Designing an antibody Fv against a CHC2-type zinc finger protein

The target is a CHC2-type zinc finger protein from Flavobacterium, possibly a single domain of it: MEISVIKQNLPLVNVLQHYNLKEDKNNMLRCPFHDDSTASLQVSFSQNKYKCHACDKKGDVIQFVQDYEKYKRFSWFV

The starting heavy and light chains, each numbered sequentially: VH: QVQLQESGAEVMKPGASVKISCKATGYTHTSRLMEWVKQRPGHGLEWIGEIHMVFGLAYYNEKFKGKATFTADTSSNTAYMQLSSLTSEDSAVYYCARHDEGTTYWGQGTTLTVSS VL: DIELTQSPATLSVTPGDSVSLSCRASQSAGKGLHWYQQKSHESPRLLIKYASQTASGIPSRFSGSGSGTDFTLSINSVETEDFGMYFCQQMDSLPITFGGGTKLEIK

Co-folded model of the target and the binder:
Amino acid sequence: MEISVIKQNLPLVNVLQHYNLKEDKNNMLRCPFHDDSTASLQVSFSQNKYKCHACDKKGDVIQFVQDYEKYKRFSWFV
Amino acid sequence: QVQLQESGAEVMKPGASVKISCKATGYTHTSRLMEWVKQRPGHGLEWIGEIHMVFGLAYYNEKFKGKATFTADTSSNTAYMQLSSLTSEDSAVYYCARHDEGTTYWGQGTTLTVSS
Amino acid sequence: DIELTQSPATLSVTPGDSVSLSCRASQSAGKGLHWYQQKSHESPRLLIKYASQTASGIPSRFSGSGSGTDFTLSINSVETEDFGMYFCQQMDSLPITFGGGTKLEIK
């Protein structure tokens, strides 16, 4: 399955700010993609990428928006 | 509550392009995605794709790649879908839809007729 | 792509009958399957979300069940306003896909 996406220059820091997500001094935050009690999601602003070391969600900023919007959709419907 | 108002019916010739609009009014707390769906008479529903109204990121069903182009005007809360190189296969009712607060809101549909 | 196959294509019933509509997914959709009703010349109306949760304002005679690949919409004691088209939709993975529909009609 393949979905075409129109590329837009979108820094991950701006995406995190829009979603009211804030990383700690080590560029870690609680992962929104699973029930996370600790900071397990790592962000790289220079690479514009993320990886959760607990649930293995990872990708670029486009993937982050896709994953987060899916997560929001699920949370409202539950 | 969210309401979605689509632009009016269109009659177009083959080879032309058309732009359908979908204006959202009301308030949403959950998703900023606007979905586009095609329905031909006697056929089911086909998902064309979606656009993120804030970030402008568009995700297309591969079947509609090159056919449909999504844009959004965040200030007017309006999404647009342009269909290019129209053929009779593009004659359909086109819906916009949005998920919010545990339900789905649909536009009233835009009927497109492509005839020679 | 997750292909959704609805059966039967047409279901002819008398008001008061109880019916079940099937939606089968070509690969697991988890619980990310929704059911819609569409009457002639109207937009779709959400009935069931996430396989089994009734949408706001939907009569209790509608219920959903299933997960993974096999999903069922049940209507207890069909009423005259229930005749029309019924579609399943999966939103578990992109592309979002719909079933071909089941027409519920009066016998």
């Amino acid at each position: 399955m393949e979905i075409s996406v129109i590329k837009q220059n979108l820094p991950l820091v701006n995406v995190l700010q829009h979603y009211n997500l804030k990383e700690d001094k080590n560029n870690m935050l609680r992962c929104p993609f699973h029930d996370d009690s600790t900071a397990s999601l790592q962000v790289s602003f220079s690479q514009n990428k993320y990886k959760c070391h607990a649930c293995d969600k990872k990708g670029d900023v486009i993937q982050f928006v896709q994953d987060y919007e899916k997560y929001k959709r699920f949370s409202w419907f539950v | 509550q969210v309401q979605l108002q689509e632009s009016g019916a269109e009659v177009m010739k083959p080879g032309a392009s058309v732009k359908i609009s979908c204006k959202a009014t009301g308030y949403t707390h959950t998703s900023r995605l606007m979905e586009w769906v095609k329905q031909r008479p006697g056929h089911g529903l086909e998902w064309i794709g979606e656009i993120h109204m804030v970030f402008g990121l568009a995700y297309y069903n591969e079947k509609f790649k090159g056919k449909a182009t999504f844009t959004a005007d965040t200030s007017s809360n309006t999404a647009y879908m342009q269909l290019s190189s129209l053929t009779s296969e593009d004659s359909a009712v086109y819906y916009c839809a949005r998920h919010d607060e545990g339900t789905t809101y649909w536009g009233q549909g835009t009927t497109l007729t492509v005839s020679s | 792509d997750i292909e959704l196959t609805q059966s039967p294509a047409t279901l002819s019933v008398t008001p008061g009958d109880s019916v079940s509509l099937s939606c089968r997914a070509s690969q697991s959709a988890g619980k990310g399957l929704h059911w819609y009703q569409q009457k002639s010349h109207e937009s779709p109306r959400l009935l069931i979300k996430y396989a089994s949760q009734t949408a706001s304002g939907i009569p209790s005679r509608f219920s959903g069940s299933g997960s993974g690949t096999d999903f069922t919409l049940s209507i207890n004691s069909v009423e005259t306003e229930d005749f029309g088209m019924y579609f399943c939709q999966q939103m578990d993975s992109l592309p979002i896909t719909f079933g071909g529909g089941t027409k519920l009609e009066i016998k």

Every structure and binding effect here is predicted by computer, not measured.

1. Heavy L33W, E35Q and G102N: keep or toss? Toss; predicted binding falls far below that of the starting design, our first template. There, heavy Leu33 in CDR-H1 rests against target Glu69, while heavy Glu35 and Gly102 graze target Arg73 and Phe77. The variant cannot be placed reliably on the target. Crowding is plausible, but no single substitution can be blamed.

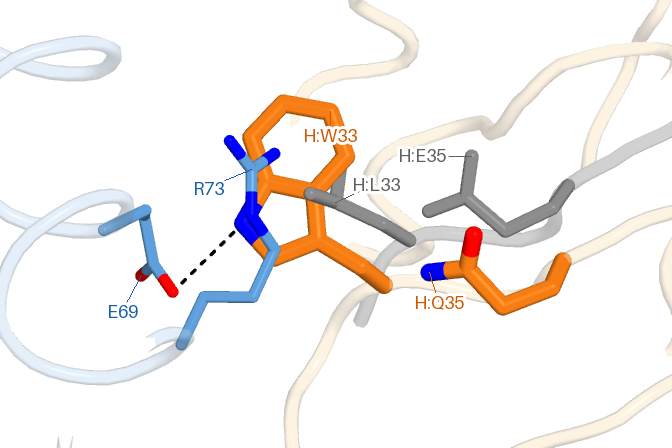
Heavy L33W and E35Q near target Glu69 and Arg73, with old side chains gray, new ones orange and target residues blue. Dashes in these pictures mark polar contacts in a single prediction; the text follows the consensus of the predictions, so the two can differ.

2. What should heavy R32N with G56L do to target engagement? Probably strengthen it. Heavy Arg32 only brushes target Glu69, whereas Asn32 hydrogen-bonds to target His18 and Lys72. Removing a positive charge near that lysine may help too. Heavy Leu56 in CDR-H2 makes only glancing contact, like the glycine before it. Both substitutions enter the template.

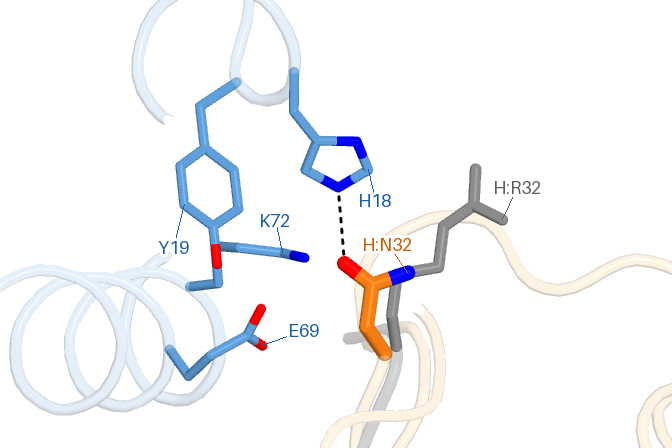
Heavy R32N with target His18, Tyr19, Glu69 and Lys72.

3. Would you say heavy S31D with H52Y binds more tightly or more loosely than the template? More loosely, by prediction. Heavy His52 in CDR-H2 hydrogen-bonds to target Tyr19 and Glu69 and leans on Val65. The larger tyrosine bonds to target His18 instead and leaves Val65, suggesting that histidine fits this polar spot better. Heavy Asp31 forms no lasting contact.

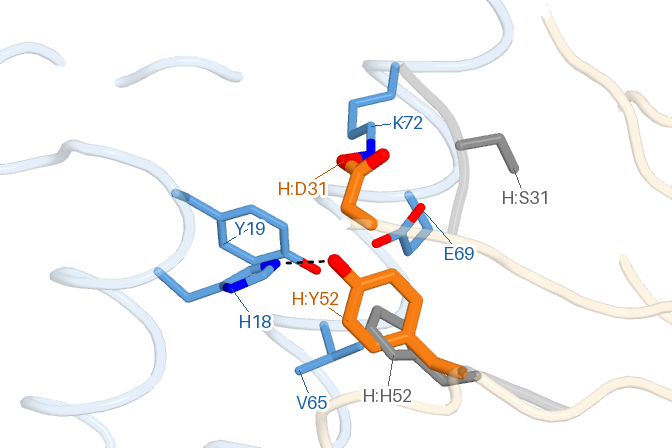
Heavy H52Y and S31D with target His18, Tyr19, Val65, Glu69 and Lys72.

4. How is predicted binding affected by heavy F55W and Y59L? Negatively. Heavy Phe55 in CDR-H2 nestles among target Leu10, Val15, His18, Tyr19 and Val65, a largely hydrophobic pocket. Tryptophan reaches the same residues, but heavy His52 loses target Val65, perhaps displaced by the bigger ring. Heavy position 59 skims target Gln66 either way.

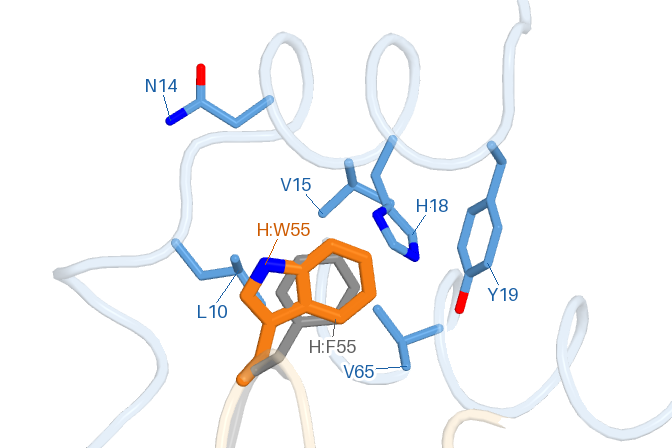
Heavy F55W with target Leu10, Asn14, Val15, His18, Tyr19 and Val65.

5. In a word or two, what is the expected binding consequence of heavy L57G and G102A? Steep decline. Heavy Leu57 covers target Lys7, Leu10, Ile62 and Val65, which glycine has no side chain to do. Alanine also adds a methyl group to CDR-H3 near target Trp76. Either could explain why no dependable complex emerges.

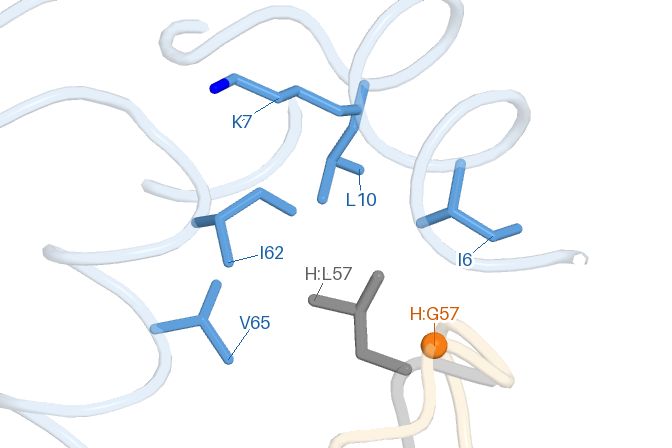
Heavy L57G with target Ile6, Lys7, Leu10, Ile62 and Val65.

6. Does the heavy L33A and E101K variant lose affinity? Yes, a loss is predicted. Heavy Ala33 scarcely reaches target Glu69, where leucine sits snugly. Heavy Lys101 in CDR-H3 stays against target Trp76 and adds a backbone hydrogen bond with Ser75. Elsewhere, heavy Thr30 loses its bond to target Lys72, and light Lys31 and Tyr50 let go of target Phe77.

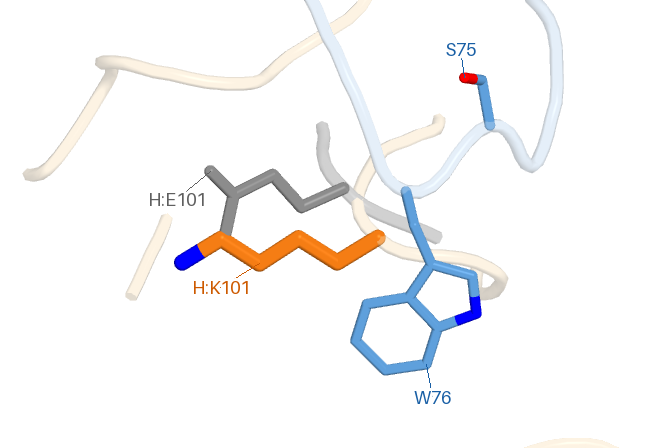
Heavy E101K with target Ser75 and Trp76.

7. Heavy L33Y with light Y50S: keep or toss? Toss; modelled binding worsens. Light Tyr50 in CDR-L2 hydrogen-bonds to the backbone of target Arg73 and lies against Phe74 and Phe77; serine retains only a trace of Phe77 contact. Heavy Tyr33 extends to target Arg73, but heavy Asn32 and His52 lose their bonds to target His18 and Tyr19, possibly because the ring disturbs its neighbours.

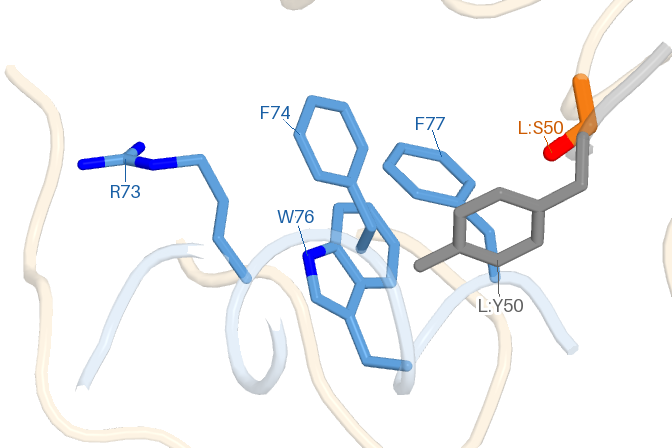
Light Y50S with target Arg73, Phe74, Trp76 and Phe77.

8. What do you predict for heavy L33E with light G32I? Probably weaker engagement. Heavy Glu33 gains a salt bridge to target Arg73 but sets its negative charge beside target Glu69, which may cancel the benefit. Light Ile32 in CDR-L1 makes fuller contact with target Phe74, while heavy Glu101 slips off target Trp76.

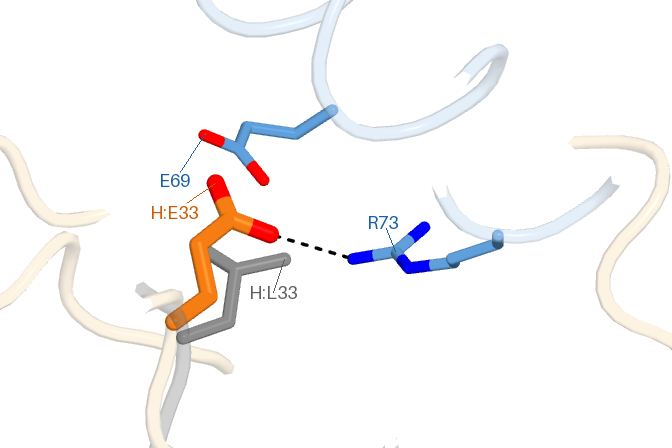
Heavy L33E with target Glu69 and Arg73.

9. Would heavy L33V, F55W and G102S together hold the target more tightly or more loosely? More loosely, the prediction says. Heavy Val33 still meets target Glu69, but heavy Trp55 misses target Tyr19 and heavy Ser102 finds no steady partner. The binder shifts, losing the heavy Thr30 bond to target Lys72. The cause cannot be narrowed to one substitution.

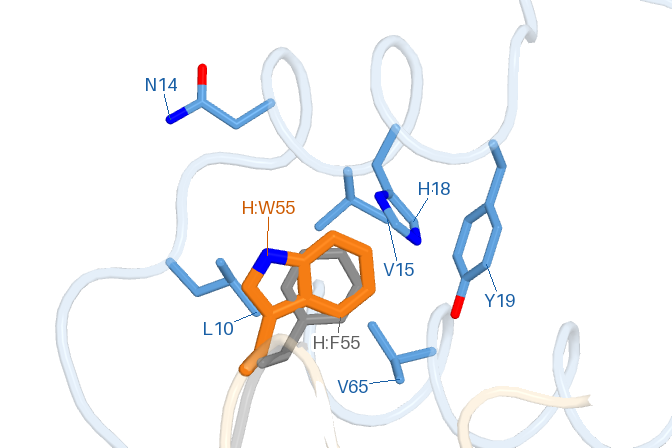
Heavy F55W with target Leu10, Asn14, Val15, His18, Tyr19 and Val65.

10. How does computed binding respond to heavy N32D and light K31Y? Positively. Heavy Asp32 keeps the hydrogen bond to target His18 and turns the Lys72 contact into a salt bridge, apparently worth the like charge of nearby target Glu69. Light Tyr31 offers target Phe77 an aromatic partner in place of lysine. Either may contribute, and both join the template.

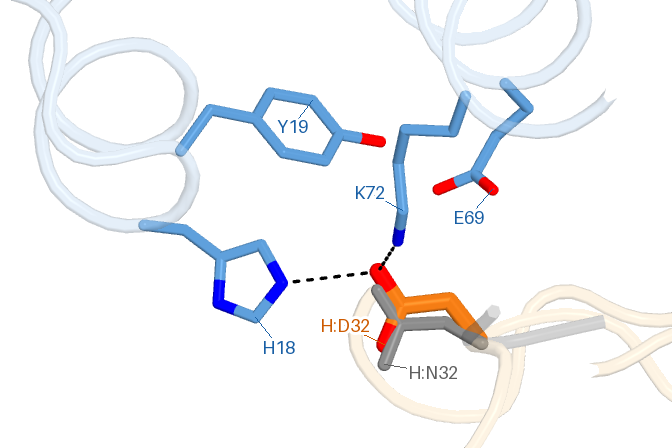
Heavy N32D with target His18, Tyr19, Glu69 and Lys72.

11. Briefly, what is the predicted effect of heavy L56F and L57P on binding? Decline. Heavy Phe56 picks up target Ile3, but heavy Tyr59 loses it. Heavy Leu57 spans target Val5, Leu10 and Val65 in this template, whereas proline reaches only Ile62. That hydrophobic surface seems to prefer the longer side chain.

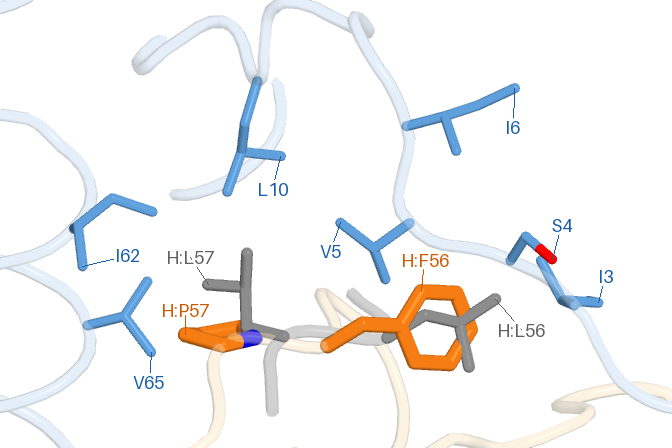
Heavy L57P and L56F with target Ile3, Ser4, Val5, Ile6, Leu10, Ile62 and Val65.

12. Do heavy F55V and light Y31V cost affinity? Yes, predicted affinity drops. Heavy Val55 keeps target Leu10 and Val65 but falls short of Val15, His18 and Tyr19, so being hydrophobic is probably not enough to fill this pocket. Light Val31 still contacts target Phe77.

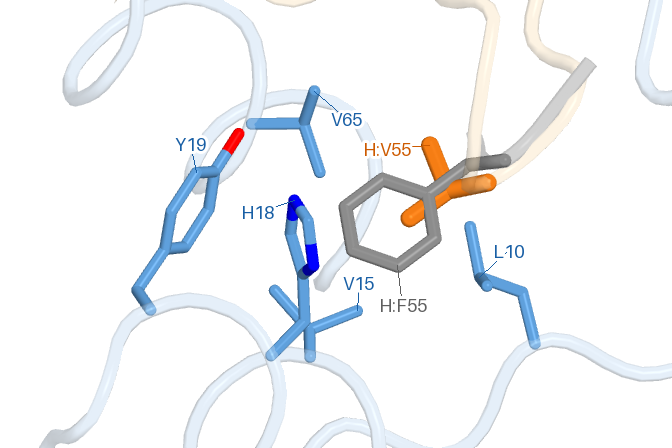
Heavy F55V with target Leu10, Val15, His18, Tyr19 and Val65.

13. Keep or toss heavy L33D with F55Y? Toss; binding is predicted to be much worse. Heavy Asp33 pairs with target Arg73 but puts another negative charge beside Glu69, and heavy Asp32 loses its salt bridge to target Lys72. Heavy Tyr55 gives up target Tyr19, perhaps because its hydroxyl suits the pocket poorly.

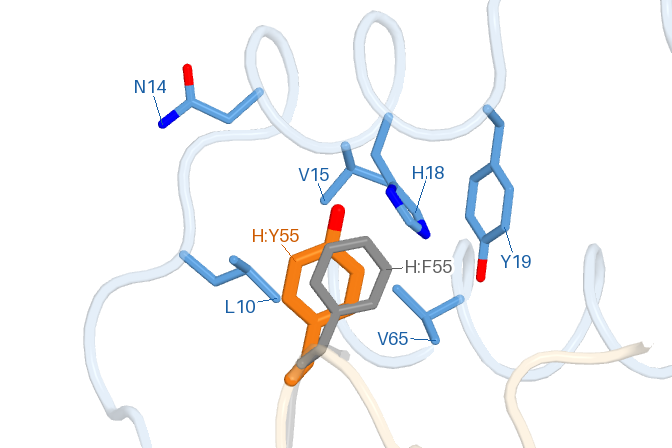
Heavy F55Y with target Leu10, Asn14, Val15, His18, Tyr19 and Val65.

14. What would you expect of heavy F55S with light G32L? Probably far weaker engagement. No trustworthy binding arrangement is found. A small polar serine would leave the heavy Phe55 pocket largely empty, though the bulk added at light position 32, beside target Phe74, may matter too.

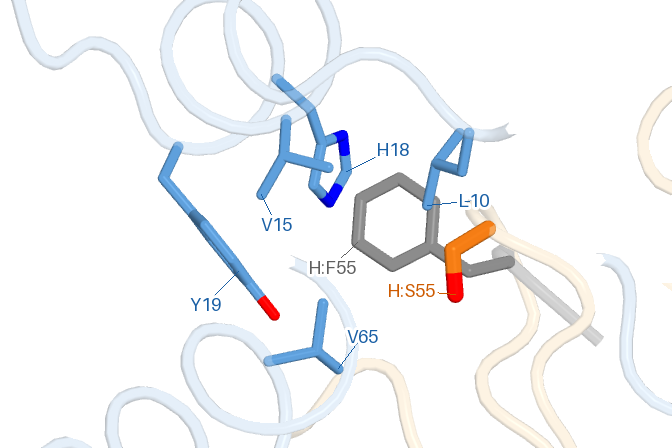
Heavy F55S with target Leu10, Val15, His18, Tyr19 and Val65.

15. Can you tell whether heavy E101K with light L94K binds more tightly or more loosely? More tightly than the template, as modelled, so both are carried forward. Heavy Lys101 lies against target Trp76, as glutamate did. Light Lys94 in CDR-L3 trades leucine's contact with target Met1 for a faint one with Gln66. These contacts do not explain the gain. Lysine can interact favorably with an aromatic ring, but E101K also appears in the weaker variant 6.

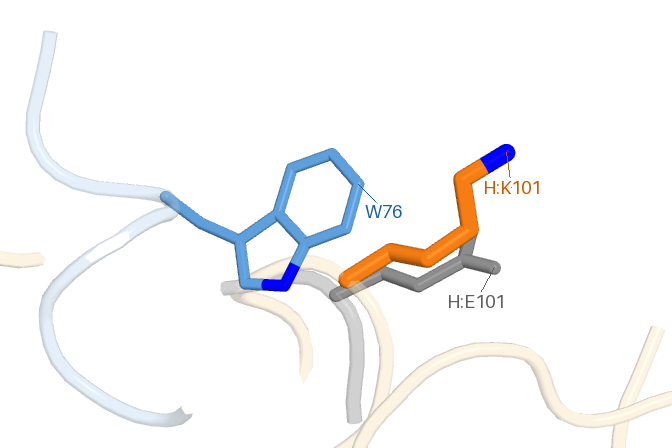
Heavy E101K with target Trp76.

16. How do heavy D32R and light Q53K affect expected binding? Very negatively. Heavy Arg32 forfeits the hydrogen bond to target His18 and replaces the Lys72 salt bridge with like charges side by side. Light Lys53 settles against target Phe77, while light Tyr50 loses target Trp76. The charge reversal is the likelier cause, consistent with variants 2 and 10.

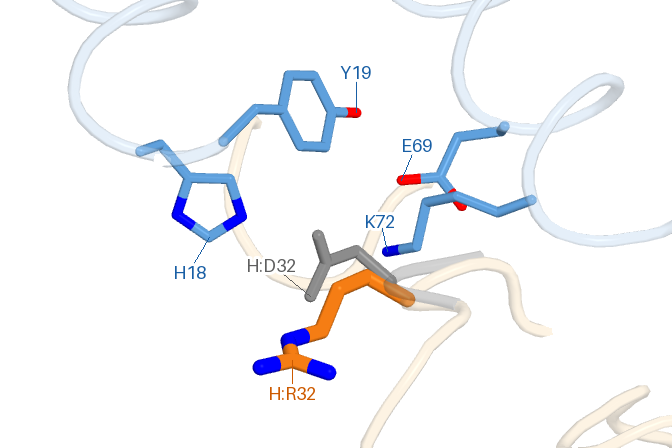
Heavy D32R with target His18, Tyr19, Glu69 and Lys72.

17. Can you sum up the computed effect on binding of heavy S31G, heavy F55D and light Y50H? Sharp decline. The complex cannot be modelled with any assurance. Glycine removes the heavy Ser31 hydroxyl available to bond with target Glu69, aspartate brings charge to the hydrophobic pocket, and histidine shrinks the light-chain ring facing target Phe74, Trp76 and Phe77. Their shares cannot be separated.

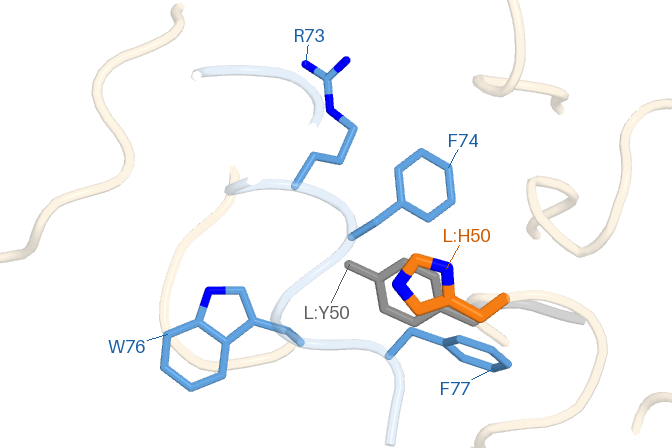
Light Y50H, laid onto the earlier design's pose, with target Arg73, Phe74, Trp76 and Phe77.

18. Does the light Y50G, Q53L and I96L variant lose affinity? No, it is predicted to gain affinity, and all three substitutions stay. Light Gly50 surrenders tyrosine's hydrogen bond and most of its packing, but light Leu53 and His34 now press on target Phe77, perhaps using the freed space. Light Leu96, like isoleucine, just grazes target Arg73. With heavy Glu35 and His99 also losing Arg73, the contacts explain the gain only partly.

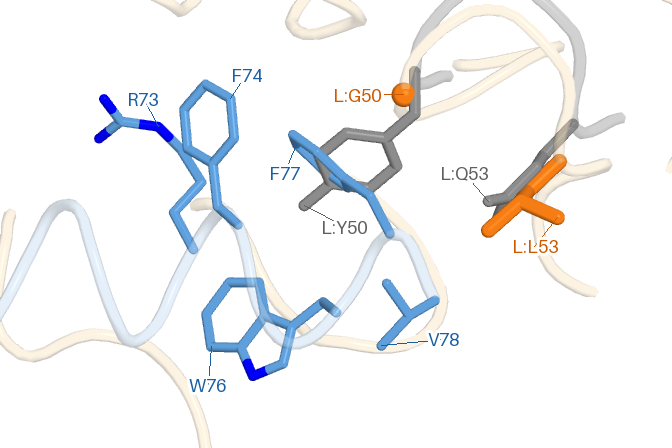
Light Y50G and Q53L with target Arg73, Phe74, Trp76, Phe77 and Val78.

Variant 18 is the best overall, with a confidently modelled interface and far better predicted binding than the start. It carries heavy R32D, G56L and E101K, and light K31Y, Y50G, Q53L, L94K and I96L.

Its sequence: VH: QVQLQESGAEVMKPGASVKISCKATGYTHTSDLMEWVKQRPGHGLEWIGEIHMVFLLAYYNEKFKGKATFTADTSSNTAYMQLSSLTSEDSAVYYCARHDKGTTYWGQGTTLTVSS VL: DIELTQSPATLSVTPGDSVSLSCRASQSAGYGLHWYQQKSHESPRLLIKGASLTASGIPSRFSGSGSGTDFTLSINSVETEDFGMYFCQQMDSKPLTFGGGTKLEIK

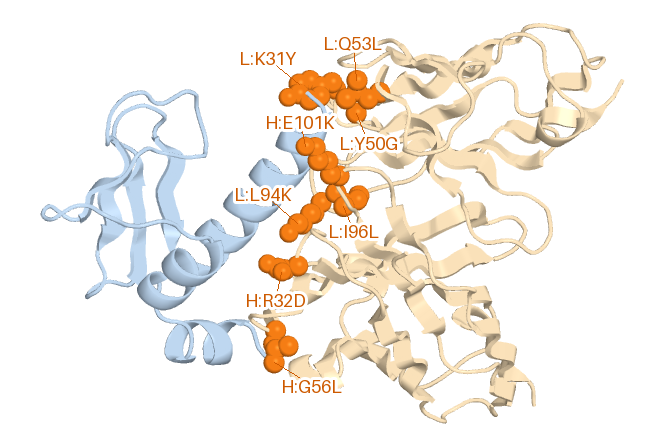
The final complex, with the target pale blue, the binder pale orange and side chains that differ from the start as orange spheres.

What, then, does this target want? The predictions favor heavy Phe55 in the pocket of target Leu10, Val15, His18, Tyr19 and Val65, with heavy Leu57 covering the adjoining hydrophobic surface. On the polar side, they favor heavy Asp32 for target His18 and Lys72, heavy His52 for target Tyr19 and Glu69, and neutral, medium-sized heavy Leu33 against that glutamate. Target Trp76 takes heavy Lys101, and target Phe77 takes light Leu53 and His34, a setting in which light Tyr50 is dispensable. Light Met91 and Asp92 hold target Arg73 and Lys70.

The predictions argue against returning arginine to heavy 32, putting an acid at heavy 33, shortening heavy Leu57, enlarging heavy Gly102, or making heavy 55 smaller, larger or more polar. Because substitutions always came in groups, each preference is an inference, best supported at heavy 32, 33 and 55, where several variants agree.